# Designing a minibinder for ribosomal protein eS24

The target is eS24, a protein of the small ribosomal subunit, from the archaeal order Methanomicrobiales.

Target sequence: MDFEFIRDEENGLLNRRELDFVLTFEGATPSRRTILGKLCALQNVKEGLVVLDSIKTSFGKQELTGYARIYEDEESLQRVEPEHLIRRTGAPEEEAGEAAKEA

The site spans a loop carrying L13 and L14, strands with charged residues such as R16, D53 and R69, and the stretch from V80 to R88. A 77-residue minibinder meets it with helix 2, helix 3 and the loop between them.

Starting binder: GREFEREFLERIKEIAKEMPPDKQEKFIREAQSVMYDYLRRYRDDEEYREYREEDYKKFIERILYSIEARAKKMRNQ

Backbone model:
């Protein structure tokens, strides 16, 4: 699983880095959690400071494009990002099982 | 129906006029990047499209407030 970062820019207004990337993989499409974990390892940042935005797959290709934002601190992240993106980034694609557990 | 997108851009341009010339271009670019995040999400993310417009306006206003606060600091320097 290999990242290619197309855009990596600082945004001083919101104290964050903005990343556009292409991810090449073998086999099944990686989960958002797997992508997050690898991204955080490559960038040497805490998962709590990262939001994964849109993930787009290409039909017939073993690649996807994605957008991520890395914040300086959790307060900046929580003040700026919509709650559903924070929740989606922190949960696996199979969060339906966890929701059923709450019954 | 992208009224607050247009309003966002107009407010960013007005705020930029209050900043030193050497910071205006960077400020506008960074603020536009924030707007592009919302446009991309609205276009490409079905979960985002199901979000109520009022909740997104509230987020945009919080971001504008933070941007205006930063611009105020720059103006006083």
């Amino acid at each position: 699983m290999d990242f290619e970062f197309i855009r990596d820019e600082e945004n001083g207004l919101l104290n964050r880095r903005e990343l556009d990337f292409v991810l090449t993989f073998e086999g099944a499409t990686p989960s958002r959690r797997t992508i997050l974990g690898k991204l955080c390892a490559l960038q040497n940042v805490k998962e709590g400071l990262v939001v994964l935005d849109s993930i787009k797959t290409s039909f017939g290709k073993q690649e996807l494009t994605g957008y991520a934002r890395i914040y300086e601190d959790e307060e900046s992240l929580q003040r700026v990002e919509p709650e559903h993106l924070i929740r989606r980034t922190g949960a696996p694609e199979e969060e339906a099982g966890e929701a059923a557990k709450e019954a | 129906g992208r009224e607050f997108e247009r309003e966002f851009l107009e407010r960013i341009k007005e705020i930029a006029k209050e900043m030193p010339p050497d910071k205006q271009e960077k400020f506008i670019r960074e603020a536009q990047s924030v707007m592009y995040d919302y446009l991309r999400r609205y276009r490409d993310d079905e979960e985002y499209r199901e979000y109520r417009e009022e909740d997104y306006k509230k987020f945009i206003e919080r971001i504008l407030y933070s941007i205006e606060a930063r611009a105020k600091k720059m103006r006083n320097q």

All structures and outcomes here are a model's predictions, plausible but untested by experiment. Each variant mutates the current lead, initially the starting binder, and is compared with it. Residues belong to the binder unless marked as the target's.

## Across both helices

S33 in helix 2 hydrogen-bonds to target E18, loop residue E47 rests on target H84, and F59 in helix 3 lies against target E81 and P82. Would S33Y, E47Q and F59W be expected to raise or lower binding?

Result: Lower it, most likely. The model cannot place this variant reliably. The larger rings may crowd the interface, but no mutation can be singled out.

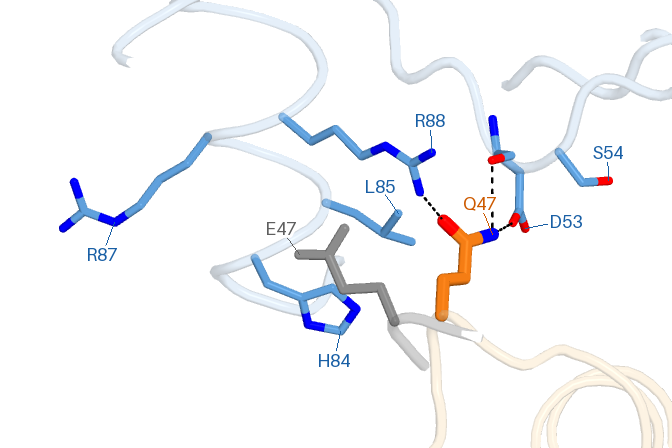
E47Q near target H84, L85 and R88, with the old side chain gray, the new one orange and target residues blue. The close-ups each come from a single predicted structure, whose polar contacts are dashed; the text counts only contacts that most of the models share.

E30 in helix 2 touches target N11 and L13 and hydrogen-bonds with the N11 and G12 backbone. E47 meets target H84, while R62 in helix 3 grazes target Q78 and R79. Do E30R, E47R and R62E improve predicted affinity?

Result: No, predicted affinity is poorer, and the binder's position is uncertain. Any of these charge reversals could be responsible.

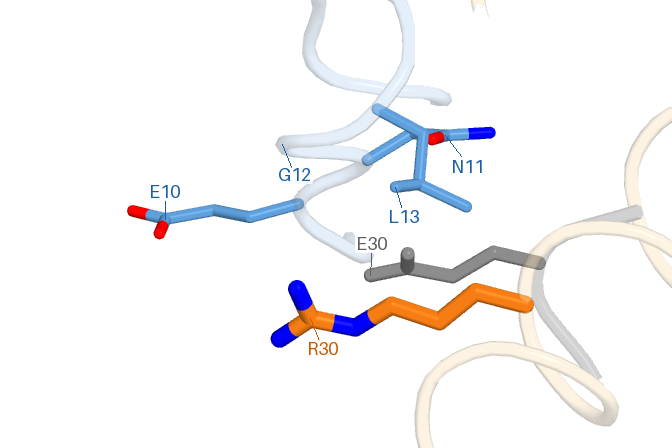
E30R beside target E10, N11, G12 and L13.

## Helix 3 and the target's L13 loop

A31 in helix 2 brushes target L13, and I67 in helix 3 packs against it. Do A31V and I67V weaken or strengthen modelled binding?

Result: They weaken it, leaving no dependable arrangement. Valine shortens the reach of position 67, adds bulk at 31 and is a modest helix former, any of which might matter.

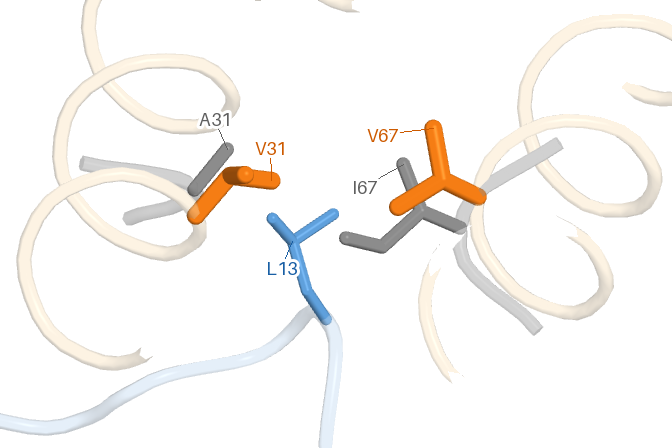
I67V and A31V near target L13, laid onto the earlier design's pose.

Y65 in helix 3 has no lasting contact with the target. Would Y65D be expected to raise or lower binding?

Result: Neither; binding likely stays about the same. Y48 gains contact with target L85, but D65 remains off the interface, which probably explains the tolerance.

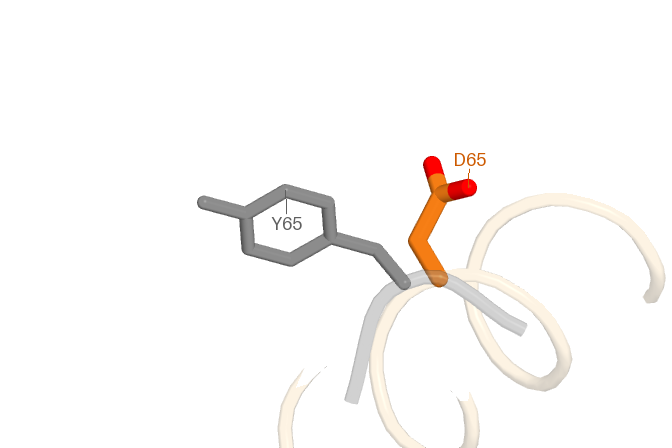
Y65D, with no target residue close enough to draw.

I67 offers a hydrophobic surface to target L13. Does I67P give better predicted affinity?

Result: No, it is predicted to be poorer, with no trustworthy placement. Proline lacks a backbone amide hydrogen and probably distorts helix 3.

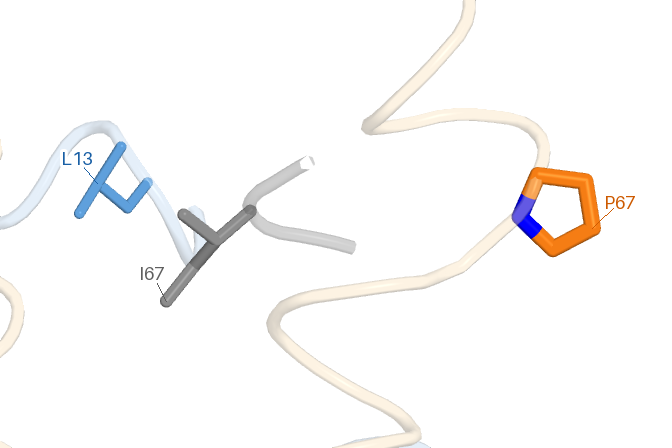
I67P near target L13, laid onto the earlier design's pose.

## Helix 2 and its neighbours

D37 in helix 2 forms salt bridges with target R16 and R69, though it also lies near the negative target E18. F59 covers target E81 and P82. Do D37H and F59K weaken or strengthen predicted binding?

Result: They weaken it, and no convincing complex emerges. Losing the arginines' acidic partner, the aromatic packing, or both could account for this.

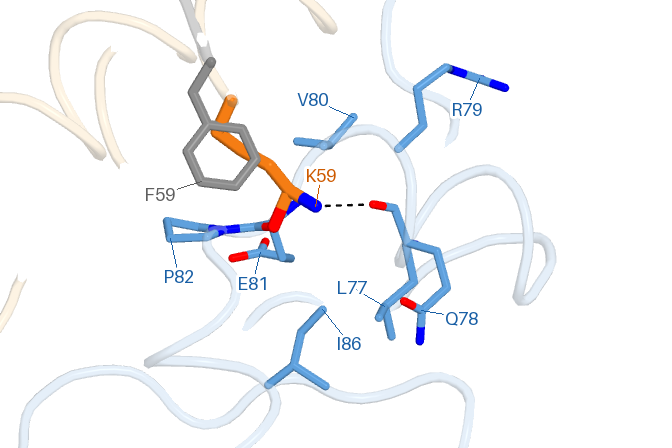
F59K near target V80, E81 and P82.

E30 sits against the target's N11, G12 and L13, while A69 in helix 3 makes no steady contact. Would E30Q and A69E be expected to raise or lower binding?

Result: Raise it, most likely, and this variant becomes the current lead. Q30 keeps the backbone hydrogen bond with target N11 and the packing, but drops the bond to target G12. E69 finds no steady partner. S33 gains a hydrogen bond to target R16, and D37 is no longer close to target E18. A neutral amide may suit this loop better than an acid, although the mutations' effects cannot be separated.

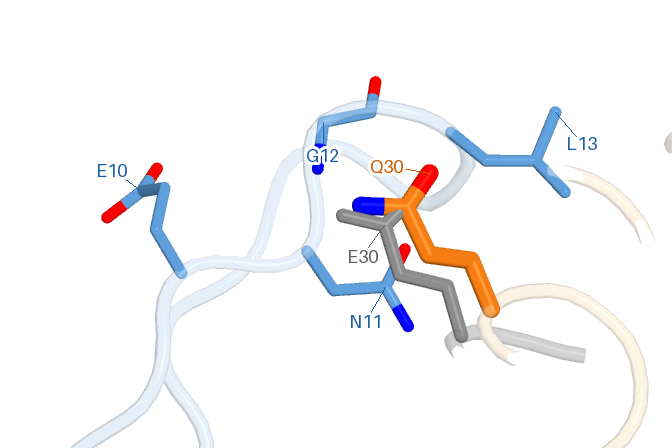
E30Q beside target E10, N11, G12 and L13.

R41 in helix 2 packs against target D53, P82 and L85, near the positive target R69. I67 now only skims target L13 and L14. Do R41S and I67L improve predicted affinity?

Result: No, it is predicted to be about equal, so neither is kept. S41 makes only glancing contacts, L67 settles against target L13, and E47 loses a salt bridge with target R88. Relief from repulsion and better packing at 67 may offset the losses.

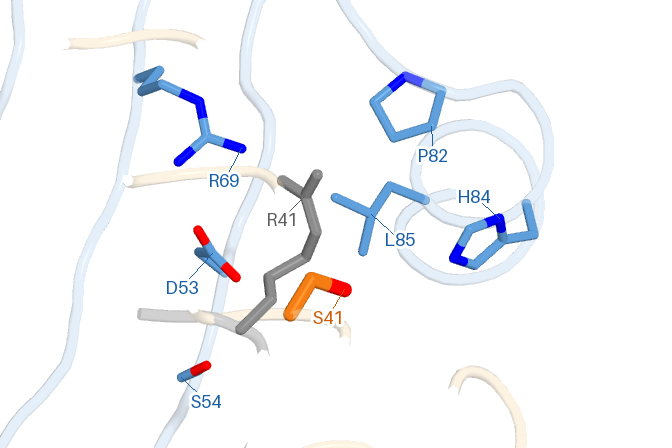
R41S near target D53, R69, P82, H84 and L85.

In the binder's loop, D45 pairs with target R88, and Y48 packs against and hydrogen-bonds to target H84. R62 bonds to the target's R79 backbone. Do D45N, Y48A and R62A weaken or strengthen modelled binding?

Result: They weaken it greatly, and the model finds no reliable fit. Each removes a charge or side chain used in a contact, so the damage may be cumulative.

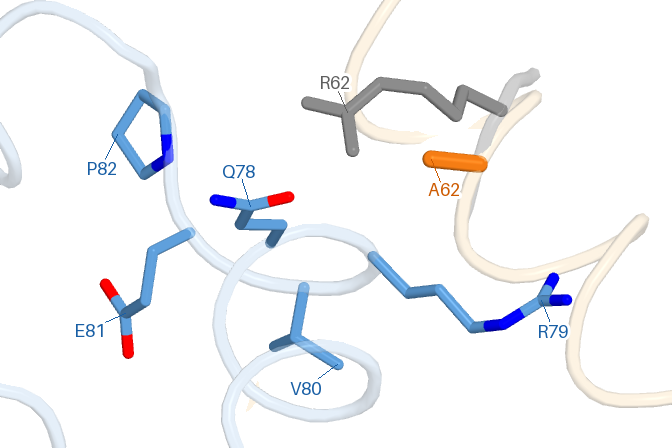
R62A near target Q78 through P82, laid onto the earlier design's pose.

R40 in helix 2 pairs with target D53 and rests on target Y67, near target R7 and R69. R41 lies against target D53, P82 and L85. R70 in helix 3 packs on target L13 and hydrogen-bonds to target N15 and the G12 and L13 backbone. Would R40E, R41F and R70S be expected to raise or lower binding?

Result: Lower it, most likely. The binder shifts, and E40 has no steady contact. F41 packs against target P82 and L85, while S70 holds only target L13. D37 and Y38 gain hydrogen bonds, but Q30 and S33 lose theirs to target N11, R16 and E18. The lost contacts plausibly outweigh the new ones.

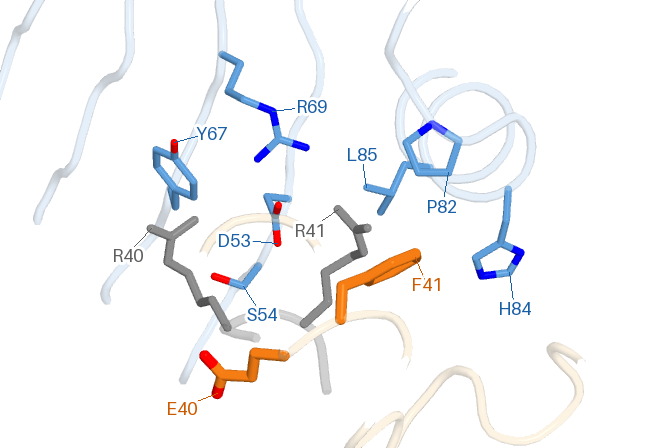
R41F and R40E near target D53, Y67, R69, P82 and L85.

S33 hydrogen-bonds to target R16 and E18. Does S33H give better predicted affinity?

Result: No, it is predicted to be far poorer, with no credible placement. The ring may be too large for a space suited to serine, consistent with the variant containing S33Y.

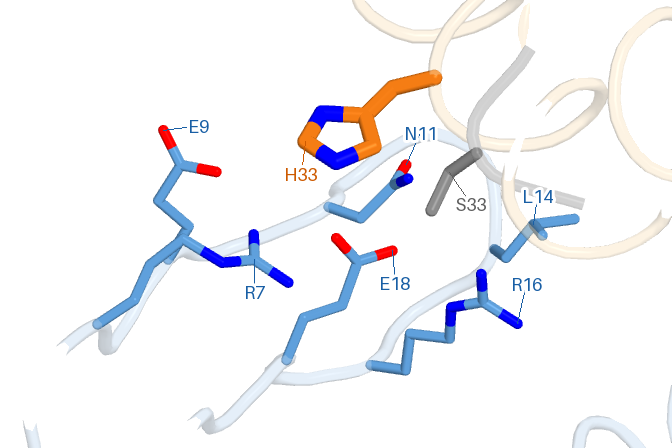
S33H near target R7, R16 and E18.

## The edge and middle of the interface

K73, late in helix 3, has no regular target partner. Does K73R weaken or strengthen predicted binding?

Result: Neither; it holds steady. R40 picks up contact with target S54, but R73 keeps the same charge and stays unengaged, probably explaining the lack of effect.

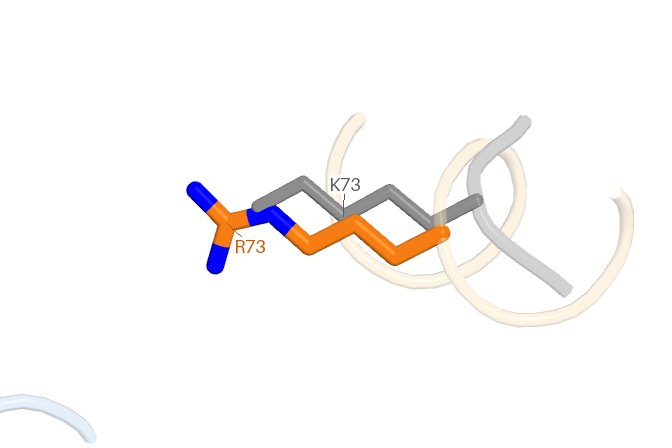
K73R, with no target residue within drawing range.

R70 lies along target L13, hydrogen-bonding to the loop's backbone and to target N15. Would R70E be expected to raise or lower binding?

Result: Lower it sharply, most likely, and the binder's position becomes uncertain. Glutamate is shorter and cannot donate arginine's hydrogen bonds, so it probably cannot grip this loop.

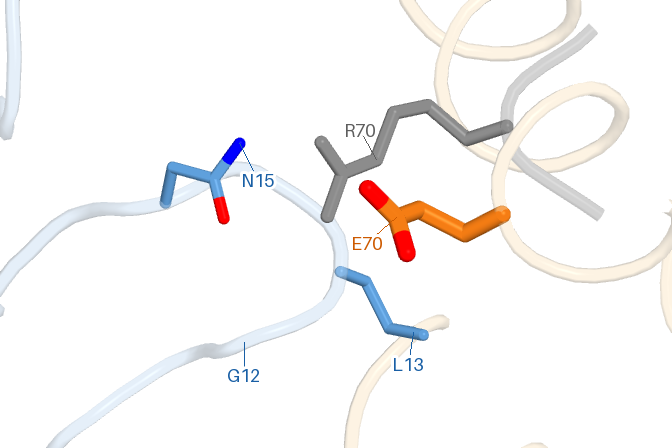
R70E beside target G12, L13 and N15.

R41 touches target D53, P82 and L85, with its charge close to target R69. Does R41F alone improve predicted affinity?

Result: Yes, predicted affinity is far better, making this the current lead. F41 packs against target P82, H84 and L85. The binder shifts: Q30 trades target N11 for a hydrogen bond to the target's E10 backbone, S33 leaves target R16 and E18 for R7, and D37 forms a salt bridge with target R7.

Phenylalanine probably both fills a largely nonpolar patch and removes repulsion, whereas serine could only do the latter. The earlier setback with R41F therefore likely involves R40E, R70S or both.

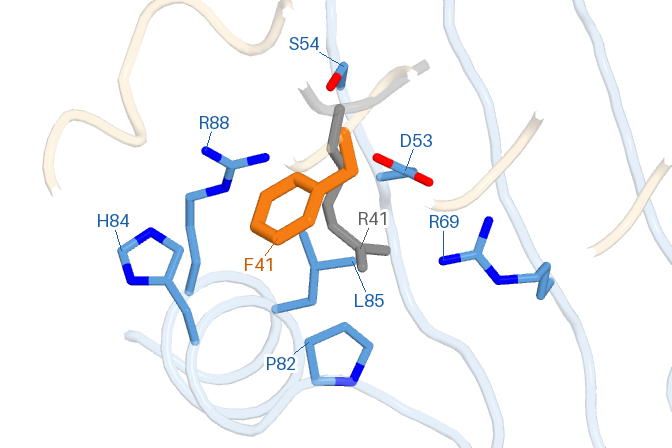
R41F near target R69, P82, H84 and L85.

## Helix 3 and outlying positions

In helix 3, I60 and Y65 make no steady contact, while S66 lightly touches target L13, L14, R79 and V80. Do I60M, Y65D and S66V weaken or strengthen modelled binding?

Result: They strengthen it, and all pass into the current lead. V66 packs against target L14, R79 and V80, and E69 gains a salt bridge with target R79. M60 and D65 stay off the interface. Valine filling a hydrophobic gap is a plausible explanation, though S66V is not tested alone.

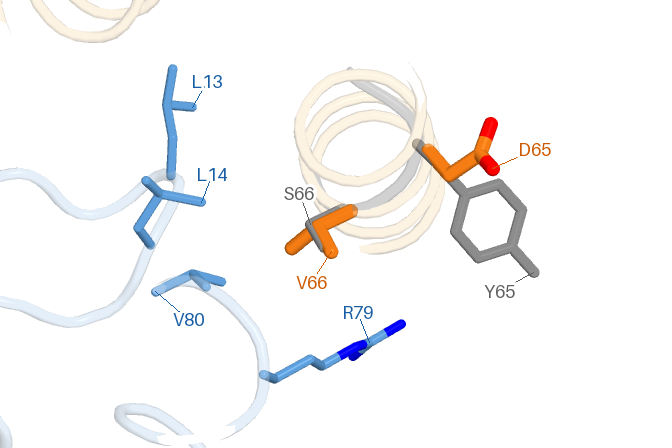
S66V and Y65D, with target L13, L14, R79 and V80.

K57 and K73 in helix 3 both lack steady target contacts. Would K57R and K73R be expected to raise or lower binding?

Result: Neither; binding likely stays much the same. Both preserve charge and neither engages the target, so the lead stands.

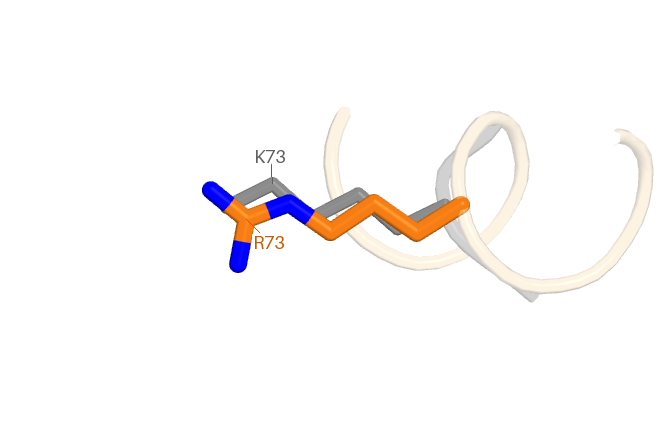
K73R, with no target residue near enough to show.

E25 in helix 2 has no consistent contact with the target. Does E25R give better predicted affinity?

Result: No, it is predicted to be about equal. R25 also finds no partner, suggesting that charge here matters little.

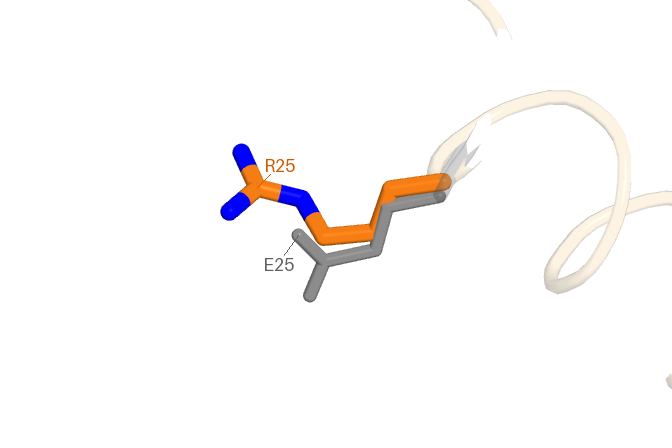
E25R, with no target residue close enough to draw.

F59 packs against target V80, E81 and P82, E68 in helix 3 has no steady contact, and R70 touches target L13 and hydrogen-bonds to target N15. Do F59Y, E68R and R70G weaken or strengthen predicted binding?

Result: They weaken it. Y59 hydrogen-bonds to the target's V80 backbone but packs only on P82, R68 stays unengaged, and G70 hardly reaches target L13. The binder shifts, with Q30 and S33 returning to target N11 and R16, and the bonds to target R7 and E10 disappear. Losing R70 is a plausible cause, given R70E, but the other mutations may contribute.

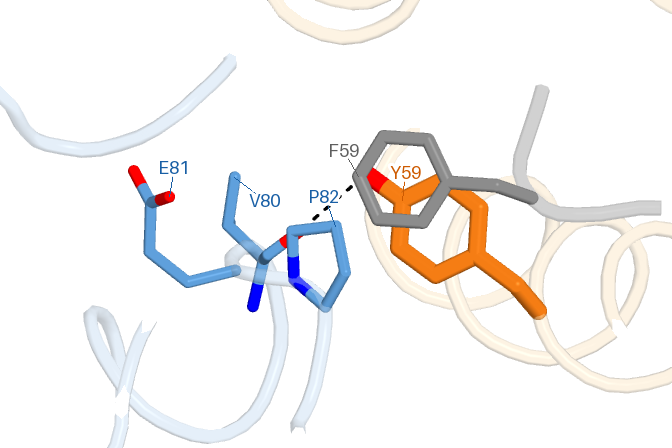
F59Y beside target V80, E81 and P82.

K73 still has no steady partner. Would K73R alone be expected to raise or lower binding in this lead?

Result: Neither, most likely. R73 comes near the like-charged target R79, apparently at little cost, and is not kept.

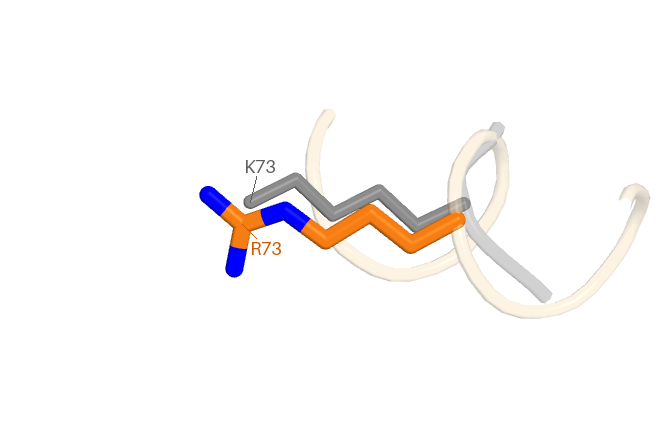
K73R, with no target residue in range to be drawn.

## What the target asks of a binder

The best design carries E30Q, R41F, I60M, Y65D, S66V and A69E. It is predicted to bind far better than the starting binder, with a confidently modelled interface.

Final binder: GREFEREFLERIKEIAKEMPPDKQEKFIRQAQSVMYDYLRFYRDDEEYREYREEDYKKFMERILDVIEERAKKMRNQ

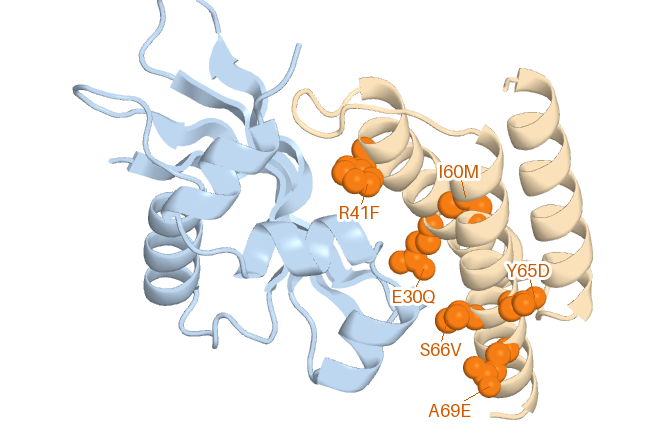
The final complex, with the target pale blue, the binder pale orange and side chains that differ from the start as orange spheres.

The predictions favor nonpolar packing on two patches. At the target's V80 to L85 stretch, phenylalanine at 41 has the clearest support, accompanied by Y38, Y42, Y48, F59 and I63. At target L13 and L14, F27, V34 and V66 supply hydrophobic surface.

Around this packing, the predictions favor a small polar residue at 33 and a long hydrogen-bond donor at 70. The best design also has glutamine at 30, acids at 37, 45, 47 and 69 facing target arginines, R40 paired with target D53, and R62 bonding to target backbone, though these are not tested individually.

The changes to avoid are rings at 33, proline at 67, an acid at 70, and stripping D45, Y48 and R62 together. The substitutions tried at 25, 57, 65 and 73 make little predicted difference.